# A nanobody against an HPt domain, substitution by substitution

The target is an HPt domain-containing protein from Rhodobacterales: MIDWSQVKSLRADVGPEDFDEVVELFLEEVEEVVTRLKQDADVNELENDLHFLKGSAMNLGFSEFSALCQDGELRAAEGRGDEINLSKVVECYAVSKKAFVTDLPQVLH

The binder is a nanobody (VHH) of 115 residues, which starts as: QLQLVESGGGLVQAGGSMRLSCAASRNIDLYWMGWHRQAPGKQRELVAKILLKDTDYADSVKGRFTISRDNTKNTVYLQMNSLKVEDTAVYYCAAKDVRGGADYWGQGTQVTVSS

This is the structural model for those sequences.
């Protein structure tokens, strides 16, 4: 679910004092896009949105979410955006975030 | 695309002060923002960098230079005090996305310190 080695790498790059705020800002940006996909997806922006989510997910260690976004990006690029299960994308993000938040204090100690 | 525009360079006498500004075209919260300099015939070197609360400085400028940011203006500053002739260089603003991806560079501003 979560690639914790990637999470630790991010923490080393930004420093421990900034890590929590960097993650908060990063998740806020990601959730803005996820919310748009849930409520009012724009088929013309879907490839770009999923590309952004894929890259963001990789950097946060959300491995399963990133793979799902990559599959959706490829379908959108092929003009098959209507075949993407956006509910599954939104649900995978929610599960990934919960796992991340729950386990993060233990992993970093 | 992130665009960076430096300003504030010029001529100053040794012992003087100068403030450089770097205006970014979009939000810089998730970027390591930094100042680099390149003197004639020398390699470009990091002078100072800032992320949110974290700052770091080259040893040669510690105590004389201060990096700061104004997130409401997407702008980073370099306050340079007690300037020395060896501080003469072209100063470049740089941004490194903490999320990964490309680095961005400004075109530079000349700082000349006369004795």
């Amino acid at each position: 679910m979560i690639d914790w080695s990637q999470v630790k790498s991010l923490r080393a790059d930004v420093g421990p004092e900034d890590f929590d705020e960097v993650v908060e800002l990063f998740l806020e940006e990601v959730e803005e896009v996820v919310t748009r996909l849930k409520q009012d997806a724009d088929v013309n922006e879907l490839e770009n949105d999923l590309h952004f989510l894929k890259g963001s997910a990789m950097n946060l260690g959300f491995s399963e979410f990133s793979a799902l976004c990559q599959d959706g990006e490829l379908r959108a690029a092929e003009g098959r955006g209507d075949e993407i299960n956006l509910s599954k994308v939104v649900e995978c993000y929610a599960v990934s975030k919960k796992a991340f938040v729950t386990d993060l204090p233990q992993v970093l100690h | 695309q992130l665009q960076l525009v430096e300003s504030g360079g010029g001529l100053v006498q040794a012992g003087g002060s100068m403030r450089l500004s770097c205006a970014a075209s979009r939000n810089i919260d998730l970027y390591w923002m930094g100042w680099h300099r390149q003197a004639p015939g020398k390699q470009r070197e990091l002078v100072a960098k800032i992320l949110l609360k974290d700052t770091d400085y080259a040893d040669s400028v510690k105590g004389r230079f201060t990096i700061s940011r104004d997130n409401t203006k997407n702008t980073v500053y370099l306050q340079m005090n007690s300037l020395k002739v060896e501080d003469t260089a072209v100063y470049y603003c740089a941004a490194k996305d903490v999320r990964g991806g490309a680095d961005y560079w400004g075109q530079g501003t000349q700082v000349t310190v006369s004795s």

Residues are numbered sequentially along each chain, not by an antibody scheme. The site is mostly helical, and it mixes the target's nonpolar V14, V22, L25 and F26 with its acidic D13, E17, D18, E21 and E29. All three binding loops of the nanobody, CDR1, CDR2 and CDR3, reach this surface.

Every structure and outcome here is computed, and none is measured. Each design is compared with the parent sequence, meaning the best one up to that point.

## CDR2 and the surface around target D18

What happens when the binder takes L52F in CDR2 together with R99P in CDR3?

Result: a large predicted loss. In the parent sequence, L52 rests against target D18, E21 and V22, while R99 touches target F26, forms a salt bridge with E29 and has a backbone hydrogen bond to N59. The variant cannot be placed reliably. Proline removes the charge and constrains the backbone, and phenylalanine adds bulk, so either could be responsible.

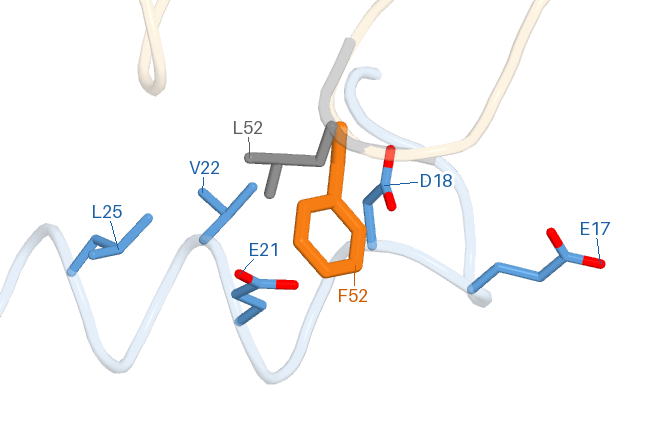
Binder L52F beside target E17, D18, E21, V22 and L25, with the old side chain gray, the new one orange and the target's residues blue. Throughout, dashed lines are the polar contacts of just the one model drawn; the text follows the consensus of the predictions, so the two can differ.

How does the binder fare with L52Y alone?

Result: the design ranks lower. No dependable pose shows what becomes of leucine's contacts with target D18, E21 and V22. A reasonable inference is that this stretch of helix suits a compact aliphatic side chain better than a broad ring.

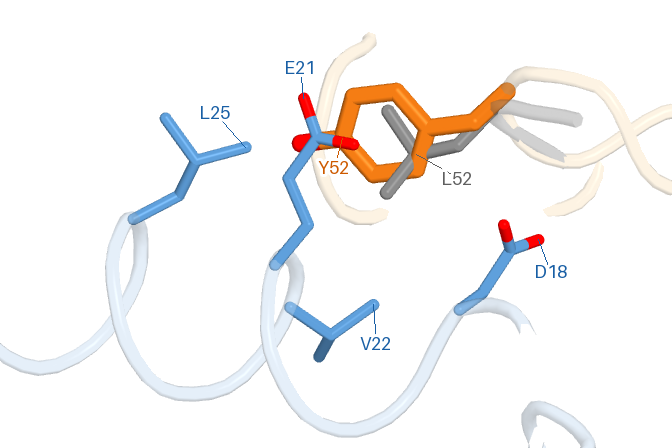
Binder L52Y with target D18, E21, V22 and L25.

What does D54T do, two residues further along the loop?

Result: a large predicted gain, and this design becomes the parent sequence. Binder D54 holds a negative charge close to target E17 and D18. Threonine keeps the backbone hydrogen bond to target D18 and adds hydrogen bonds to D18 itself and to the backbone of V14. Elsewhere, binder L52 gains a backbone hydrogen bond to target D18 and binder V98 reaches target F26, while binder W32 loses its bond to the backbone of target D13. The likely benefit comes from exchanging a repelled carboxylate for a small, neutral hydrogen-bond donor.

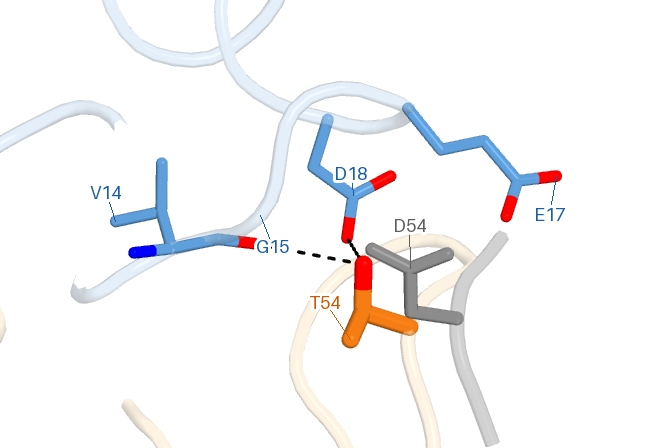
Binder D54T with target V14, G15, E17 and D18.

## The loops around target V14

Suppose the binder now takes W32D in CDR1 along with T54N. Where does it rank?

Result: far below the parent sequence. There, W32 leans on target V14 and T54 bonds to target V14 and D18, but the variant has no trustworthy placement. Aspartate replaces a large ring with a negative charge near an acidic surface, and asparagine may not reproduce threonine's geometry. Their effects cannot be separated.

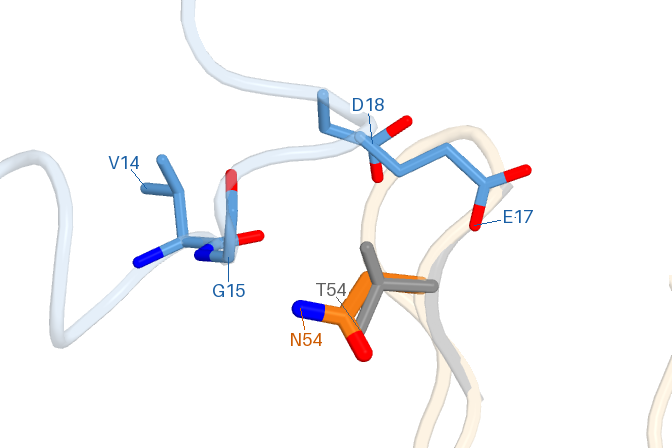
Binder T54N with target V14, G15, E17 and D18.

What if T54N is paired with V98D in CDR3?

Result: the calculation strongly disfavors the pair. Binder V98 lies against target V14 and F26, a nonpolar setting where burying a carboxylate would probably be costly. The hydrogen bonds of binder T54 are also at stake, and the pose is too uncertain to say which contacts survive.

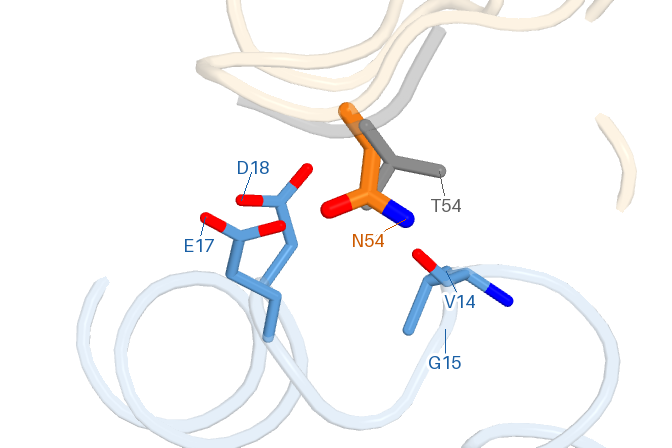
Target V14, G15, E17 and D18 around binder T54N.

How does a positive charge in CDR1, W32K, affect the binder?

Result: it ranks far lower. Tryptophan's contact with target V14 gives way to a salt bridge between the lysine and target E29. The pose shifts, and binder L30 and V98 both lose touch with target F26. The new charge pair apparently cannot repay the nonpolar contact given up.

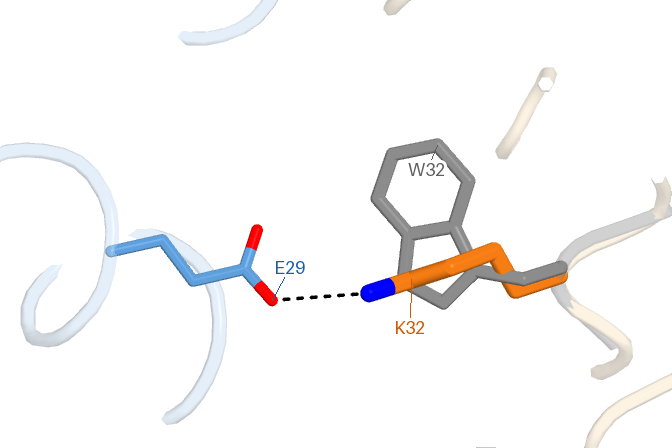
Binder W32K with target E29.

What follows from adding a carbon to each of two binder side chains, with D56E and V98L?

Result: the design ranks higher, and both substitutions enter the parent sequence. Binder position 56 makes no lasting contact with the target as either residue. At position 98, leucine keeps target V14 and meets V22 in place of F26, while binder R99 loses its backbone hydrogen bond to target N59. Being at the interface, V98L is the likelier cause, perhaps through a better nonpolar fit, but no design isolates it.

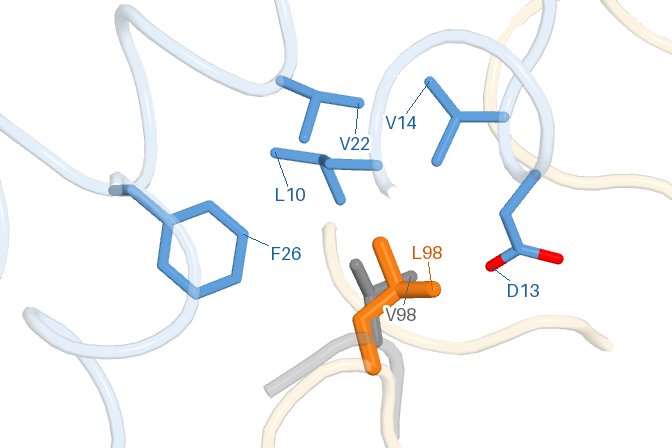
Binder V98L with target L10, D13, V14, V22 and F26.

## CDR2 along target E17 to L25

How does the binder respond to L51P with K53M?

Result: the predicted loss is large. In the parent sequence, L51 touches target V14, and K53 lies along target E17, with a backbone hydrogen bond to D18 and a salt bridge to E21. The variant finds no convincing pose. Methionine cannot make the salt bridge, and proline may distort the loop, so both are suspects.

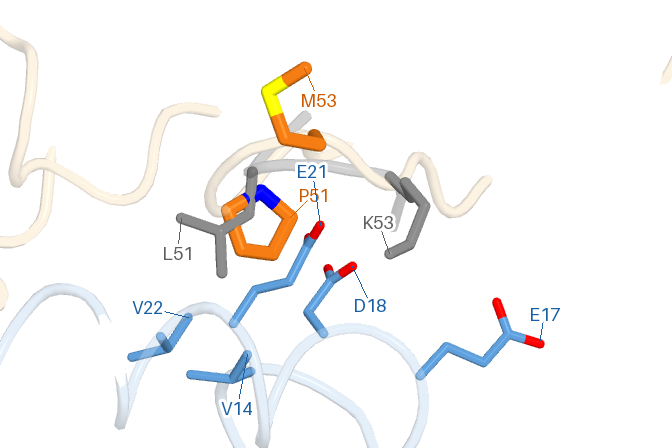
Binder K53M and L51P with target V14, E17, D18, E21 and V22.

And what of L51I combined with L52N?

Result: this design ranks far lower. Binder L52 now spans target D18, E21 and L25, and binder L51 sits against target V14. The new residues cannot be located with any certainty. Asparagine plausibly gives up leucine's nonpolar contact, though isoleucine's branching near the backbone may also matter.

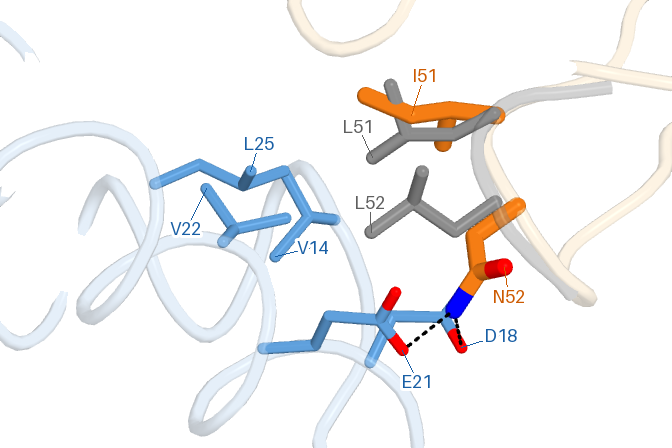
Binder L52N and L51I with target V14, D18, E21, V22 and L25.

Where do L52Q and R99Y together leave the binder?

Result: far behind the parent sequence in the ranking. Glutamine retains the contacts with target D18 and E21 but not L25. Tyrosine keeps target F26 and spreads over target F52, G55 and S56, while the salt bridge to E29 disappears. Binder L98 also moves from target V22 to F26. Touching more of the target is no guarantee of a gain, and the lost charge pair or the lost leucine contact may count for more.

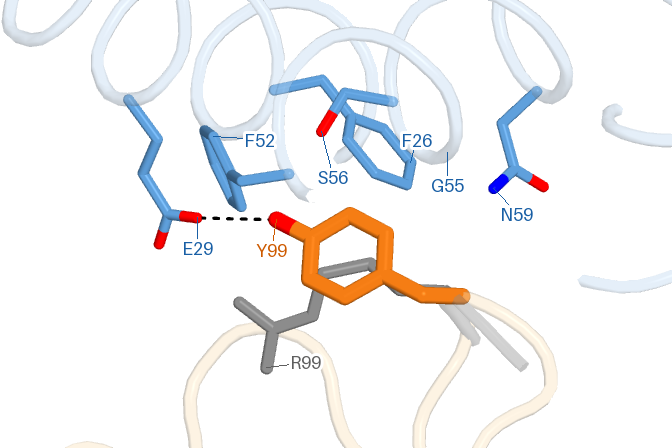
Binder R99Y with target F26, E29, F52, G55, S56 and N59.

## CDR1 and CDR3 around target F26

What is the effect of L30Y alone in CDR1?

Result: it is heavily disfavored by the calculation. Binder L30 nestles against target L25 and F26. Tyrosine stays on target L25 and forms hydrogen bonds to its backbone and to E29, but no longer touches F26. This suggests that nonpolar fit is worth more here than added hydrogen bonds, whose partners must first shed water.

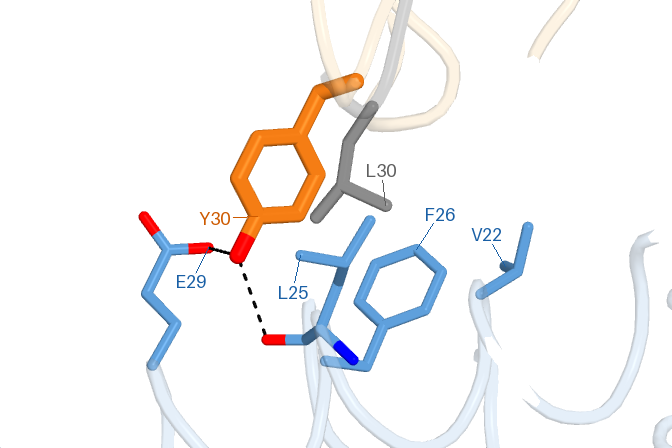
Binder L30Y with target V22, L25, F26 and E29.

What happens when W32Y accompanies L30Y?

Result: a large predicted loss, with no reliable pose. In the parent sequence, W32 now only grazes target D13 and V14, while L30 covers target L25 and F26. Since L30Y is costly by itself, this design says little about tyrosine at binder position 32.

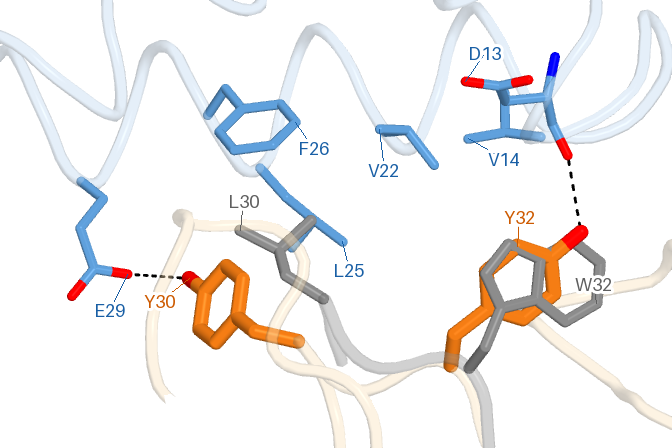
Binder L30Y and W32Y with target D13, V14, V22, L25, F26 and E29.

How do L98M and G100N, both in CDR3, change the ranking?

Result: the calculation favors them, and both are carried into the parent sequence. Where leucine touches target V14 and V22, methionine lies against target F26 and has a backbone hydrogen bond to N59. Binder R99 moves from target F26 to target F52. Binder G100 has no persistent contact, and its replacement only brushes target H51. Flexible methionine may fit better, or replacing glycine may steady the loop, and the credit cannot be divided.

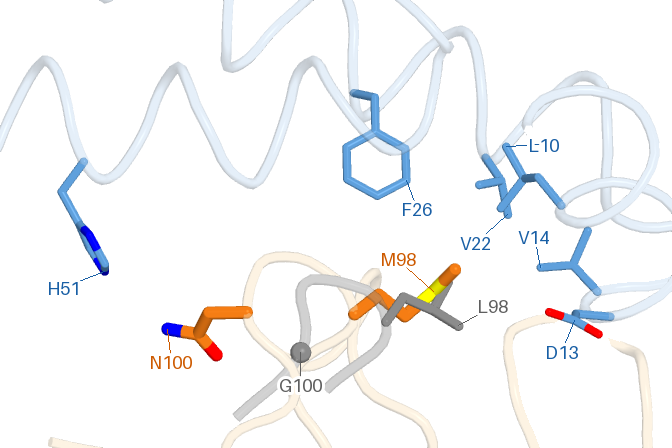
Binder L98M and G100N with target L10, D13, V14, V22, F26 and H51.

## Across the site, from target V14 to N59

What if two binder positions exchange residues, through T54R and R99T?

Result: the design falls far in the ranking. Binder T54 fits against target V14 and bonds to its backbone and to D18, while binder R99 pairs with target E29 and touches target F52. The variant's placement is unresolved. Net charge is unchanged, so what seems to matter is where each side chain sits.

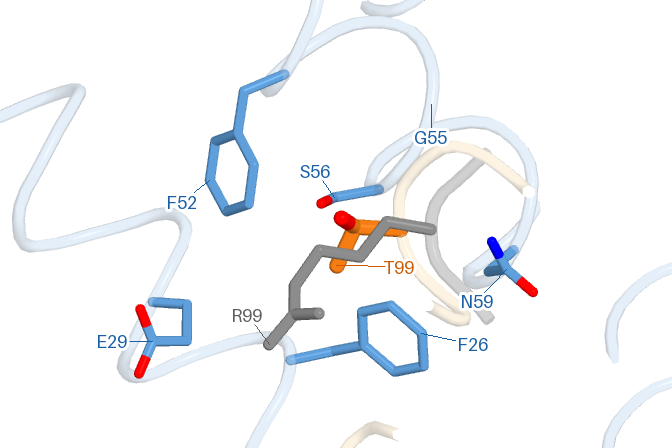
Binder R99T with target F26, E29, F52, G55, S56 and N59.

How does the binder fare when W32K comes with M98Q?

Result: it ranks far lower. Lysine forms a hydrogen bond to the backbone of target D13, which tryptophan only skims. Glutamine makes just glancing contact with target V14 and F26, and binder R99 takes over the F26 contact and the bond to N59. Binder D29 and L52 lose target L25, and binder L30 trades target F26 for V22. The nonpolar contact appears to loosen broadly, but W32K is already disfavored alone, so glutamine's share is unknown.

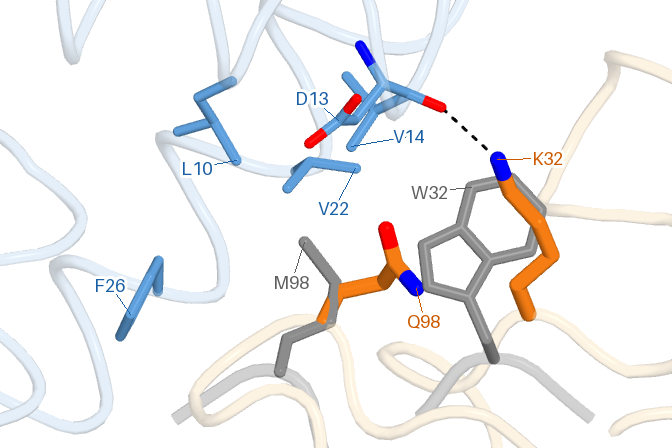
Binder M98Q and W32K with target L10, D13, V14, V22 and F26.

What does M98E do by itself?

Result: it brings a large predicted loss. Binder M98 contacts target F26 and bonds to N59, whereas the glutamate variant has no credible pose. Here position 98 is isolated, and the likely problem is a charge among nonpolar target residues. That reading also fits the designs carrying aspartate or polar glutamine there, and the acceptance of valine, leucine and methionine.

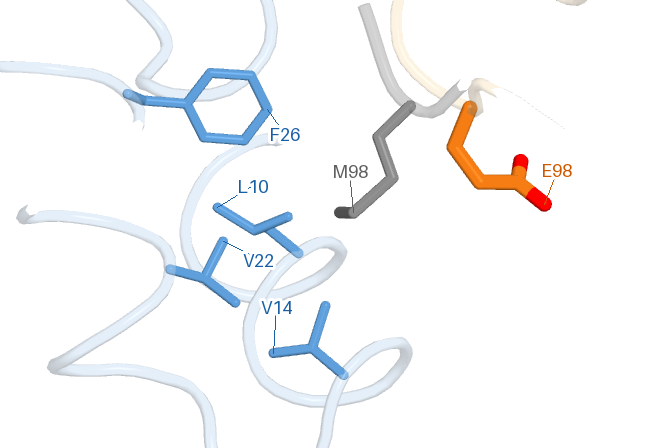
Binder M98E with target L10, V14, V22 and F26.

What comes of L51V together with T54N in CDR2?

Result: the pair is strongly disfavored by the calculation. Valine keeps target V14 and adds D18. Asparagine preserves the backbone hydrogen bonds involving target V14 and D18, but lacks threonine's additional bond to D18 and its close fit against V14. Binder L52 gains target V22, and binder M98 slips from target F26 to V14. Every design with T54N ranks far lower, which points toward threonine's shape and hydroxyl, although T54N is never tested alone.

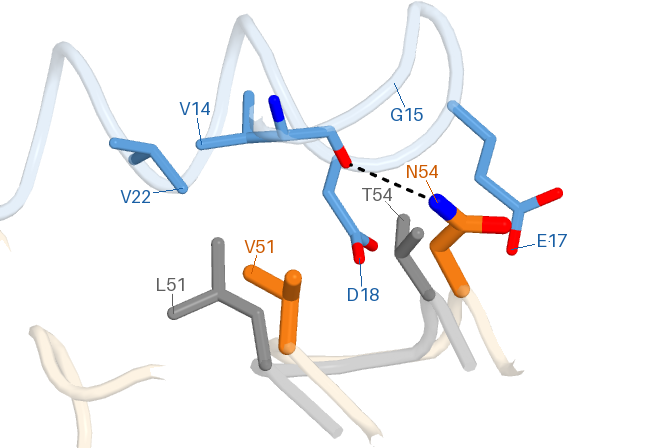
Binder T54N and L51V with target V14, G15, E17, D18 and V22.

## The whole interface

The best design differs from the start by D54T, D56E, V98M and G100N. It ranks far higher than the start, and its interface is predicted with confidence.

Its sequence is: QLQLVESGGGLVQAGGSMRLSCAASRNIDLYWMGWHRQAPGKQRELVAKILLKTTEYADSVKGRFTISRDNTKNTVYLQMNSLKVEDTAVYYCAAKDMRNGADYWGQGTQVTVSS

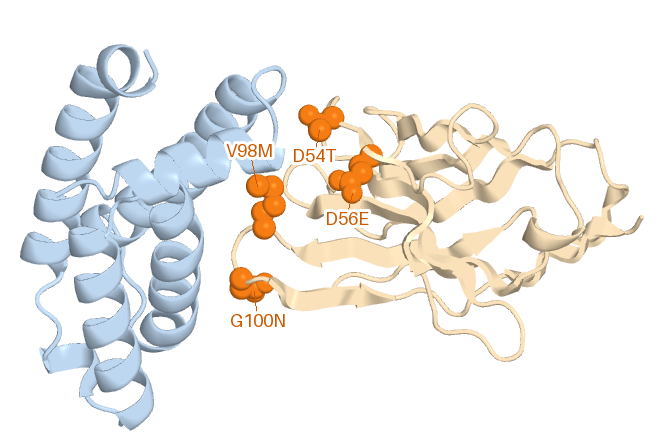
The whole final complex, with the target pale blue, the binder pale orange and the side chains that differ from the start as orange spheres.

What, then, does this target want from a binder? In CDR2, the predictions favor a small, neutral donor at position 54, where threonine bonds to target D18 and the backbone of V14. They keep L51 against target V14, L52 across target D18, E21 and L25, and K53 beside target E17 and D18.

In CDR1, they favor leucine at position 30 against target L25 and F26, with binder D29 also touching L25. They retain binder W32 too, although its slight final contact does not explain why. In CDR3, they favor a nonpolar residue at position 98, best as methionine alongside N100, and an arginine at 99 that reaches target E29 and F52.

Single substitutions argue against an acid at binder position 54 or 98, tyrosine at 30 or 52, and lysine at 32. Proline at 51 or 99 and other replacements of R99 are disfavored too, though only tested in combination. Above all, the predictions favor keeping target L25 and F26 covered by nonpolar side chains, even over a new hydrogen bond or salt bridge.